Student: The target is a metallo-beta-lactamase domain-containing protein from Pseudomonadota.

Target sequence: MKLQVLGCAGGIGGRERFTTSLLVDDNLLLDAGTGLTGLDVDQLARIDNVFITHSHLDHVAGLALLVDAVQGRRNAPIVVHATEIIINALKRHLFNWILWPDFAAIPDAAHPALQWKVVGHGDTVELGGRRLTSHAVNHTVGSAAYLVQNGRSGFLFTGDMASTPELWTAIGNEVKLSKVIVDCSFANAERWLAEKSMHFCPASLIEDIHAMNDAIEFLIYHLKPGQEDLIMQELETGGGGRPFRALKCGDVFEF

Starting minibinder: MTRQEAIEQLLEQQEAKYNIIYDEIVAEMYAEAAEDGSEQAYRNVASDAQDMYEMIQETIAFQASMYLAINDLEQAAIDIANGNFPPNQ

Predicted starting complex, target first:
């Protein structure tokens, strides 16, 4: 199972700064930020399933453009999975015939370009030898982390989150987890701002993950611009030798 | 004034300004739901109001962080004392 980081930032600005979109095995997308704009149209057309963590623009900015770009190049809908609250927000505020066409009705409702599929917290979806499990996280209402496993290994993609001790308890019982992609947006000096905006700082992340297997590598994303080195230094200093790595656009991992 | 004290006071002023806007917009949203009259219209407003509240909290945190990346604590004390945050630009 191959993971490609198309984007991992909270915003844009430069040739290597794109918002969150993770590509699994060329056909499964986790969040649909601006990072997907780096794919050509043939690559976009291979995406069969999209899982959305939450509806903030930096996680969905490319979704409407993706569906439009592959129109006429696919024989089946792109299936977009999210919690019901997130799907309803996208229907009311994006795919509403005002901001963008409702591709769930285009070219007709029997053969749509987009299909919505509710994945509730705790639900599991099986896709071609891969299992995706939705977990609740402390961010906006209906926000989800996705545990992605094959029969050998797996990773957790948290989306945006703040302290959620129950998440780590739930996945701590899962087998063969090697990497966690997790939000750490603010430095320790701004801990209260991190909490208010429902993000981590290094101290609050380290407190949350203290019981996790020391061999799990934490890949840090959504880093505040200009604070990346400070945030990573604070993680290294407080992390007790636990492996942390700043995630970068273009990173590739095998599972 | 410490950095932490500056953060707290800047956020307090931001919340006061944005809470007025939040209350006005949410009241209009509920007035529209009342004209529709359906239970679904009310549930949609409740969901949207919660999302708006959470977006405002993230926005004010980002504004305070950006302000303190650009301005020192002496400038922060001046702006706080004058009720000038977020500053007009």
């Amino acid at each position: 199972m191959k993971l490609q980081v198309l984007g991992c930032a909270g915003g844009i600005g430069g040739r290597e700064r794109f918002t969150t979109s993770l590509l699994v095995d060329d056909n499964l997308l986790l969040d649909a930020g601006t990072g997907l704009t780096g794919l050509d149209v043939d690559q976009l057309a291979r995406i069969d399933n999209v899982f959305i963590t939450h509806s903030h623009l930096d996680h969905v900015a490319g979704l409407a453009l993706l569906v439009d770009a592959v129109q006429g190049r696919r024989n089946a809908p792109i299936v977009v999975h999210a919690t019901e609250i997130i799907i309803n927000a996208l229907k009311r505020h994006l795919f509403n015939w005002i901001l963008w066409p409702d591709f769930a009705a285009i070219p007709d409702a029997a053969h749509p370009a987009l299909q919505w599929k509710v994945v509730g917290h705790g639900d599991t979806v099986e896709l071609g030898g891969r299992r995706l499990t939705s977990h609740a996280v402390n961010h906006t209402v209906g926000s989800a982390a996705y545990l992605v496993q094959n029969g050998r290994s797996g990773f957790l993609f948290t989306g945006d989150m703040a302290s959620t001790p129950e998440l780590w308890t739930a996945i701590g019982n899962e087998v063969k987890l090697s990497k966690v992609i997790v939000d750490c947006s603010f430095a320790n000096a701004e801990r209260w701002l991190a909490e208010k905006s429902m993000h981590f700082c290094p101290a609050s992340l380290i407190e949350d993950i203290h019981a996790m297997n020391d061999a799990i590598e934490f890949l840090i994303y959504h880093l505040k611009p200009g604070q990346e080195d400070l945030i990573m230094q604070e993680l290294e200093t407080g992390g007790g030798g636990r492996p942390f790595r700043a995630l970068k656009c273009g990173d590739v991992f095998e599972f | 004034m410490t950095r932490q004290e500056a953060i707290e006071q800047l956020l307090e002023q931001q919340e006061a300004k944005y809470n007025i806007i939040y209350d006005e917009i949410v009241a209009e949203m509920y007035a529209e739901a009342a004209e529709d009259g359906s239970e679904q219209a009310y549930r949609n407003v409740a969901s949207d109001a919660q999302d708006m509240y959470e977006m405002i909290q993230e926005t004010i945190a980002f504004q305070a962080s950006m302000y303190l990346a650009i301005n020192d604590l002496e400038q922060a004390a001046i702006d706080i004392a004058n009720g000038n945050f977020p500053p007009n630009q």

Every structure and outcome here reflects a computed view of the interface, not a laboratory measurement.

The first candidate changes binder A61, which rests against target L193. What's the likely effect of A61K?

Tutor: Likely a large loss in binding, so the starting design remains the incumbent. The variant has no reliable predicted placement on the target. A long, charged lysine probably cannot fit where alanine's methyl group sits.

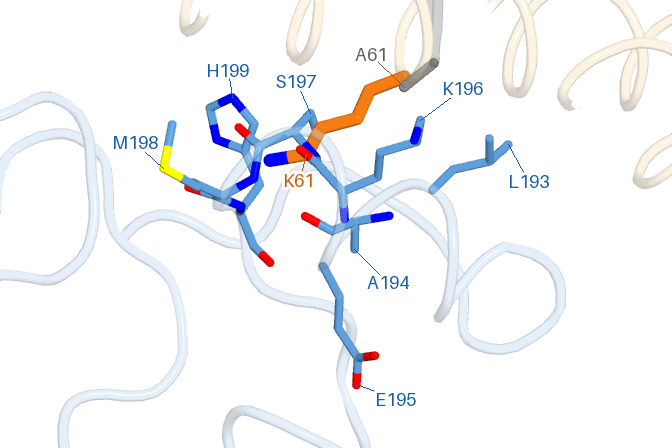
A61K laid onto the starting pose near target L193, K196 and S197, with the old side chain gray, the new orange and target residues blue. In every panel, a dashed line is a polar contact in that particular model; the description keeps to bonds found in a majority of the models.

Student: Binder L11, in helix 1, touches target W192, L193 and K196. Does L11F outperform the incumbent?

Tutor: Yes, by a wide predicted margin, and it becomes the incumbent. F11 contacts W192 and K196, and its ring plausibly suits the tryptophan and the lysine's hydrocarbon stem. Binder E8 and S65 gain contacts with target W192 and F186, respectively, while binder E15 and Q57 lose polar links to K196.

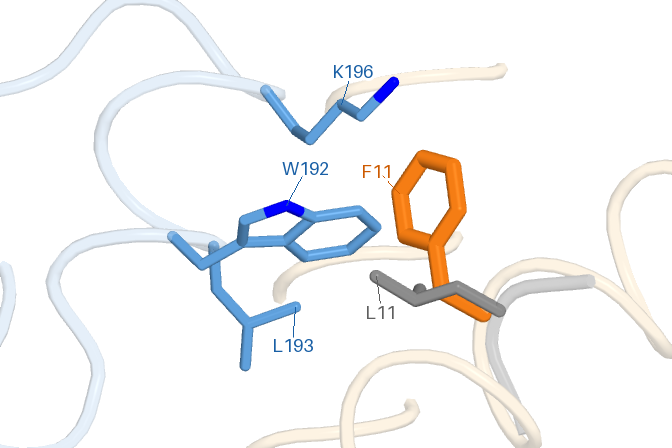
L11F beside target W192, L193 and K196.

Student: Binder R3 forms a salt bridge with target E190. Does binding get worse or better with R3W?

Tutor: Worse, most likely, so R3 stays. Tryptophan only grazes target A189. Losing the charge pair probably outweighs the hydrogen bonds gained elsewhere.

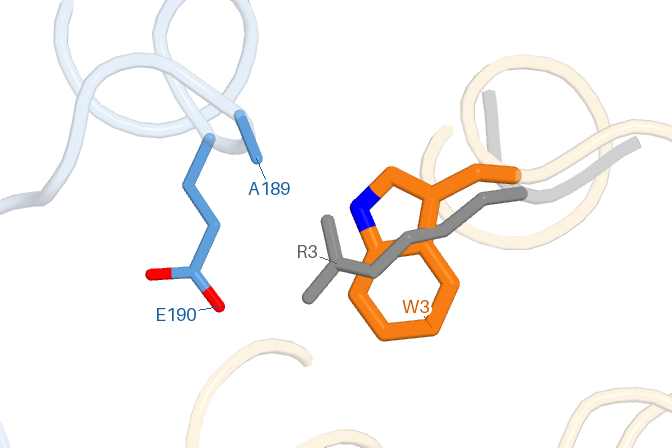
R3W near target A189 and E190.

Student: In helix 2, binder E58 hydrogen-bonds to target H56 and H199, touches S197 and lies near the negative D160. Is binding predicted to drop with E58T?

Tutor: Yes, it's predicted to drop, and E58 stays. Threonine retains only the S197 contact. It seems too short to reach the histidines, and relieving repulsion from D160 apparently doesn't compensate.

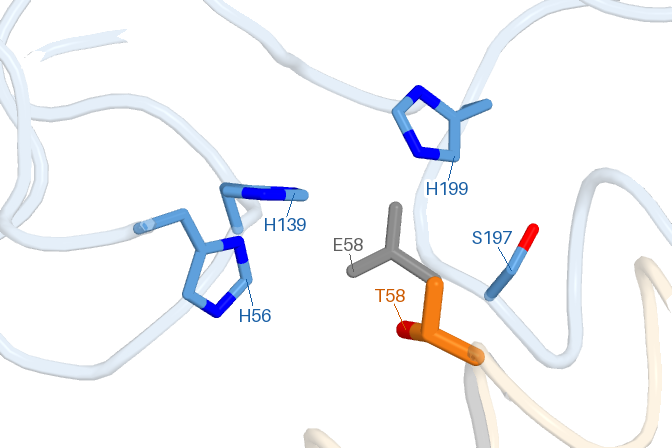
E58T among target H56, H139, S197 and H199.

Student: Binder M55 also lies against target H56, one of E58's partners. Does the design bind better with M55H and E58N together?

Tutor: No, predicted binding is worse, and neither is kept. Binder H55 still touches H56, while N58 bonds to target H199 but not H56. That missing bond may matter, though the pair's effects can't be separated.

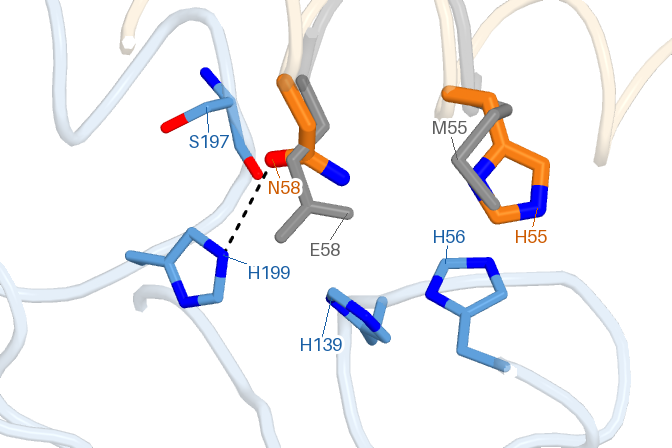
M55H and E58N near target H56, S197 and H199.

Student: Back at binder A61, against target L193, what's the likely effect of A61L?

Tutor: Likely a large loss in binding, so alanine stays. Again no dependable bound arrangement emerges. Leucine is uncharged, which suggests that bulk is the problem it shares with lysine.

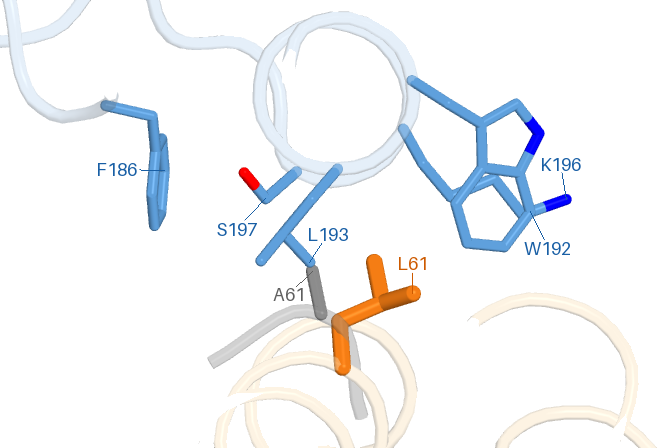
A61L near target F186, L193, K196 and S197.

Student: Binder S47 just brushes target I85, and binder D51 has no consistent partner. Does a candidate with S47E and D51L outperform the incumbent?

Tutor: Yes, it's predicted to, and both carry forward. E47 forms a salt bridge with target R92, and L51 meets target V141. Binder N44, D48 and Q50 also gain contacts. Charge pairing and hydrophobic contact could both help, but neither substitution is tested alone.

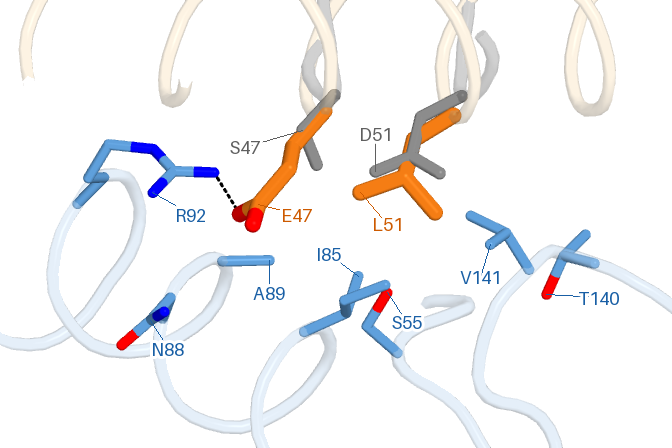
S47E and D51L near target I85, R92 and V141.

Student: Binder E54 touches target T140, V141 and M198, and hydrogen-bonds to the V141 backbone. Is binding worse or better with E54D?

Tutor: Most likely neither, so E54 stays. Aspartate gives up packing against V141 but keeps the backbone bond and the other contacts, which seems sufficient.

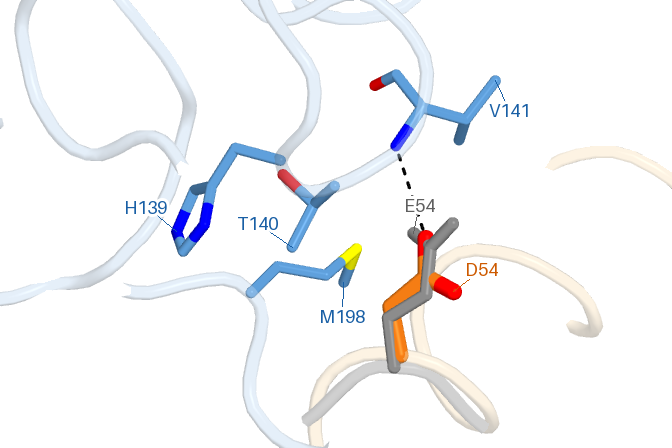
E54D beside target T140, V141 and M198.

Student: Binder Q14 makes no lasting contact with the target. Assuming Q14R is introduced, is binding predicted to drop?

Tutor: No, it's predicted to stay level, and the incumbent stands. Arginine finds no steady partner either, so its charge presumably contributes little.

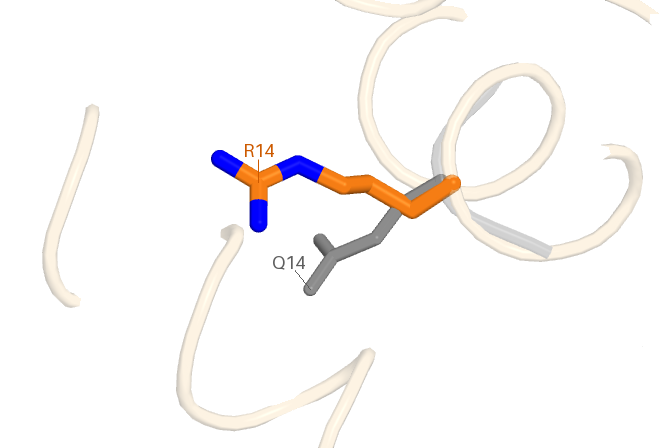
Q14R, with no target residue close enough to draw.

Student: Binder N44 hydrogen-bonds to target R92, and binder E47 forms a salt bridge with it. Is binding better with N44M and E47K?

Tutor: No, it's expected to be worse, so both are dropped. M44 lies against target N88 and R92, and K47 against target I85. Both polar links to the arginine disappear, and a positive charge arrives nearby. Either substitution could be responsible.

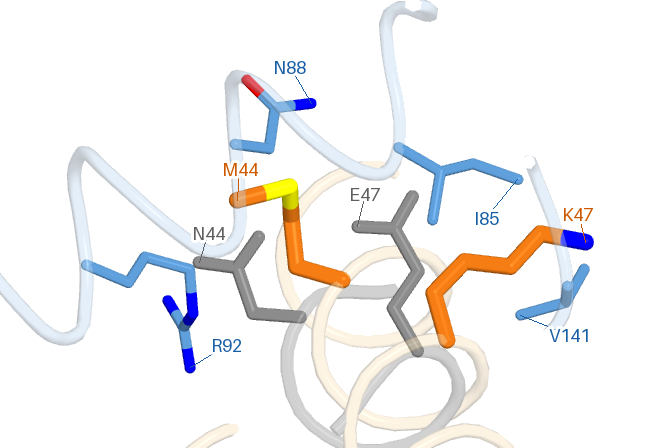
N44M and E47K near target I85, N88 and R92.

Student: Binder E54 bonds to the backbone of target V141, while binder A64 touches target L193. What's the likely effect of E54L with A64D?

Tutor: Likely no real change, and neither is adopted. L54 lacks the backbone bond but contacts target H139, T140, S197 and M198, while D64 still touches L193. New packing may replace the bond, or one substitution may offset the other.

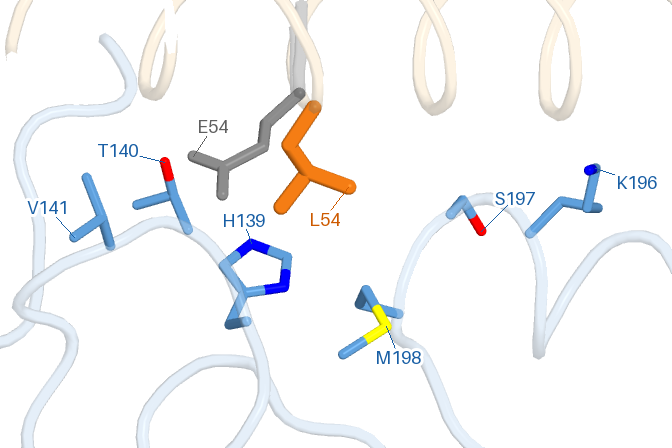
E54L among target H139, T140, S197 and M198.

Student: Does A61I, replacing the binder's alanine beside target L193, outperform the incumbent?

Tutor: No, it's predicted to underperform badly, and A61 stays. Isoleucine reaches target L193, K196 and S197, but binder E58 loses its bond to target H56 and its contact with S197. As with lysine and leucine, crowding is the likely cause, here apparently disturbing a neighbor.

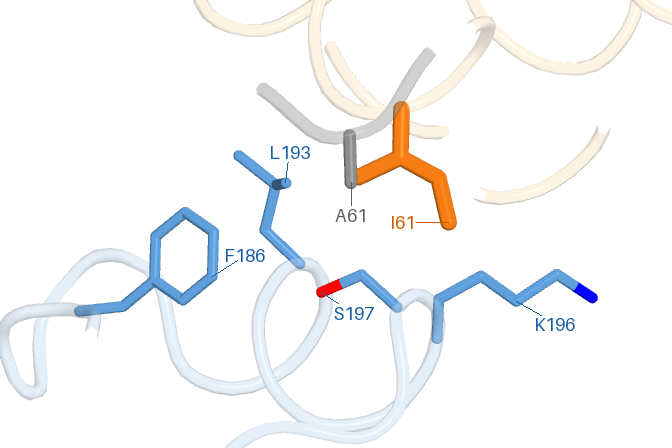
A61I near target L193, K196 and S197.

Student: Binder I20, in helix 1, has no stable target contact. Does binding get worse or better with I20E?

Tutor: Most likely neither, so I20 remains. Glutamate doesn't engage the target either, probably because the position lies outside the interface.

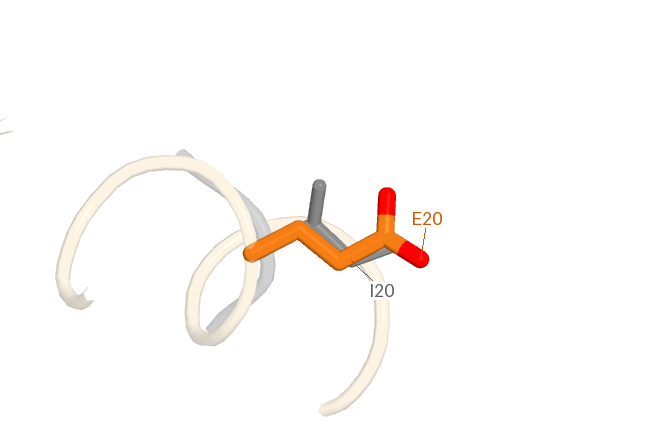
I20E, with no target residue near enough to show.

Student: Binder N44 rests against target R92 and hydrogen-bonds to it. Is binding predicted to drop with N44D?

Tutor: No, it's predicted to hold level, and N44 stays. Aspartate keeps the packing and forms a salt bridge with R92. Binder E47 and D48 are already nearby, so another negative charge may add little.

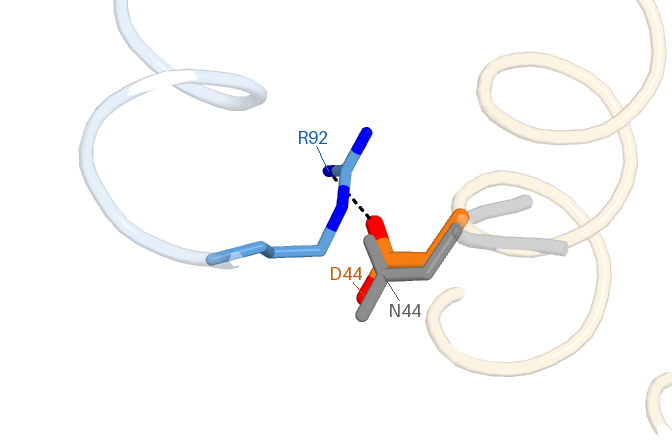
N44D beside target R92.

Student: Binder E8 lies against target W192. Does the design bind better with E8Y?

Tutor: No, predicted binding is about the same, so E8 remains. Tyrosine touches the same tryptophan, and the contacts don't reveal why its ring brings no benefit.

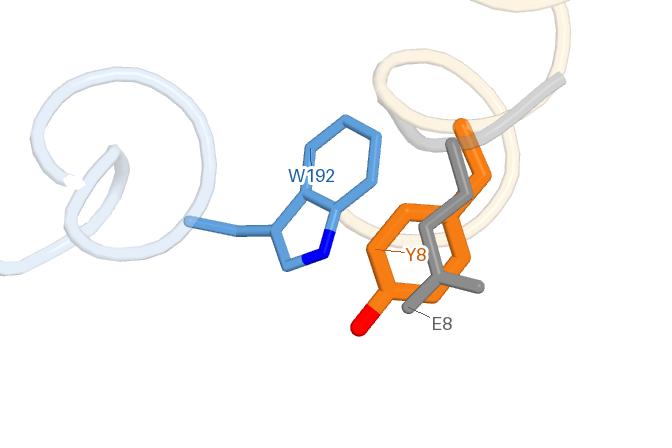
E8Y beside target W192.

Student: Binder A64 meets target L193. What's the likely effect of A64V?

Tutor: Likely a gain in binding, making this candidate the incumbent. Valine has the same partner, so the contacts alone don't explain the gain. Its extra methyl groups may cover the leucine more fully, in space that position 61 seems to lack.

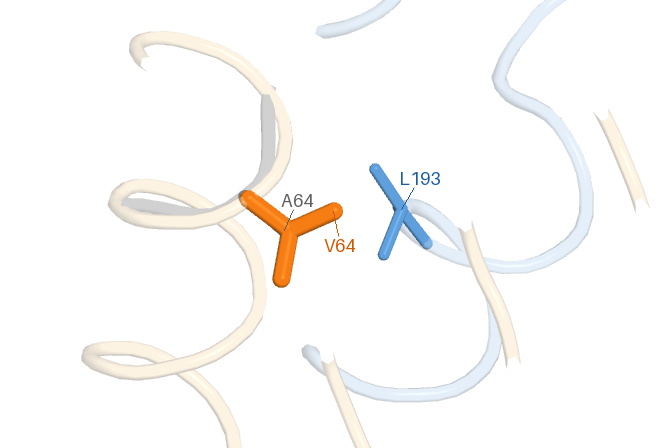
A64V beside target L193.

Student: Binder V64 now touches target L193, and binder S65 hydrogen-bonds to target E190 and K224. Does V64L with S65K outperform the incumbent?

Tutor: No, it's predicted to underperform, so neither is kept. L64 still meets L193. K65 forms a salt bridge with E190, touches target F186 and K224, and bonds to target Q227 and the S185 backbone. However, binder R3 loses its own bridge to E190. Lysine may compete with that arginine, or leucine may fit less well.

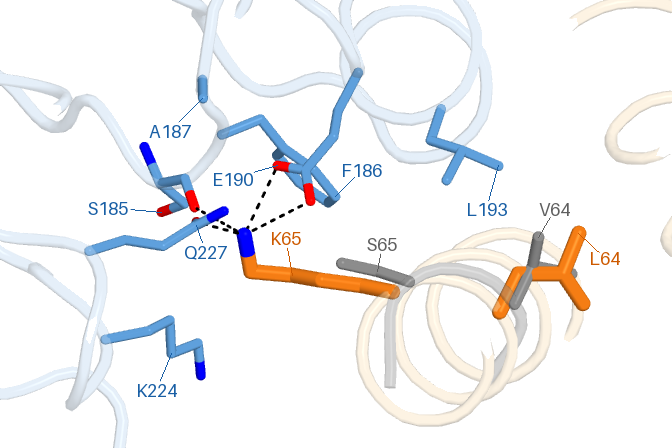
V64L and S65K near target F186, E190, L193 and K224.

Student: Which design comes out best overall?

Tutor: The one carrying L11F, S47E, D51L and A64V. Its interface is confidently modelled, and it's predicted to bind far better than the start.

Its sequence is: MTRQEAIEQLFEQQEAKYNIIYDEIVAEMYAEAAEDGSEQAYRNVAEDAQLMYEMIQETIAFQVSMYLAINDLEQAAIDIANGNFPPNQ

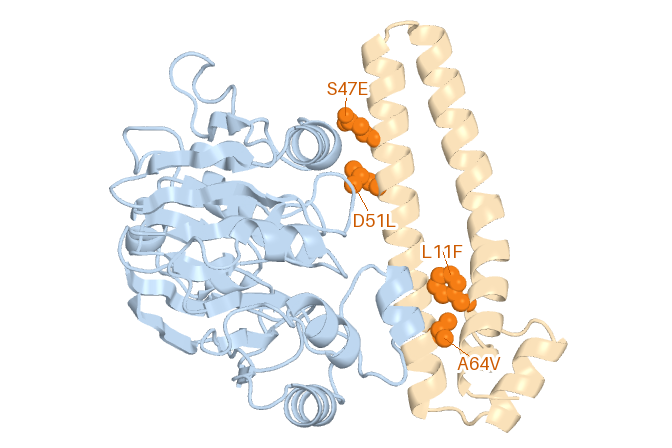
The final complex, with the target pale blue, the binder pale orange and side chains that differ from the start as orange spheres.

Student: What does this target want from a binder?

Tutor: The predictions favor hydrophobic cover of the right size over target W192, L193 and K196. On the binder, that means phenylalanine at 11, valine at 64 and a small alanine at 61. They also favor glutamate at 47 together with leucine at 51, facing target R92 and V141.

Among polar contacts, they favor keeping binder R3 paired with target E190, binder E58 bonded to target H56 and H199, and polar or acidic side chains around target R92. Binder S65 bonds to target E190 and K224, though its contribution isn't isolated. Binder positions 8, 14, 20 and 54 tolerate the substitutions tried.

Above all, the predictions argue against bulk at 61. They also disfavor shorter, neutral side chains at 58, and changes that add contacts while breaking an existing salt bridge to target E190 or R92.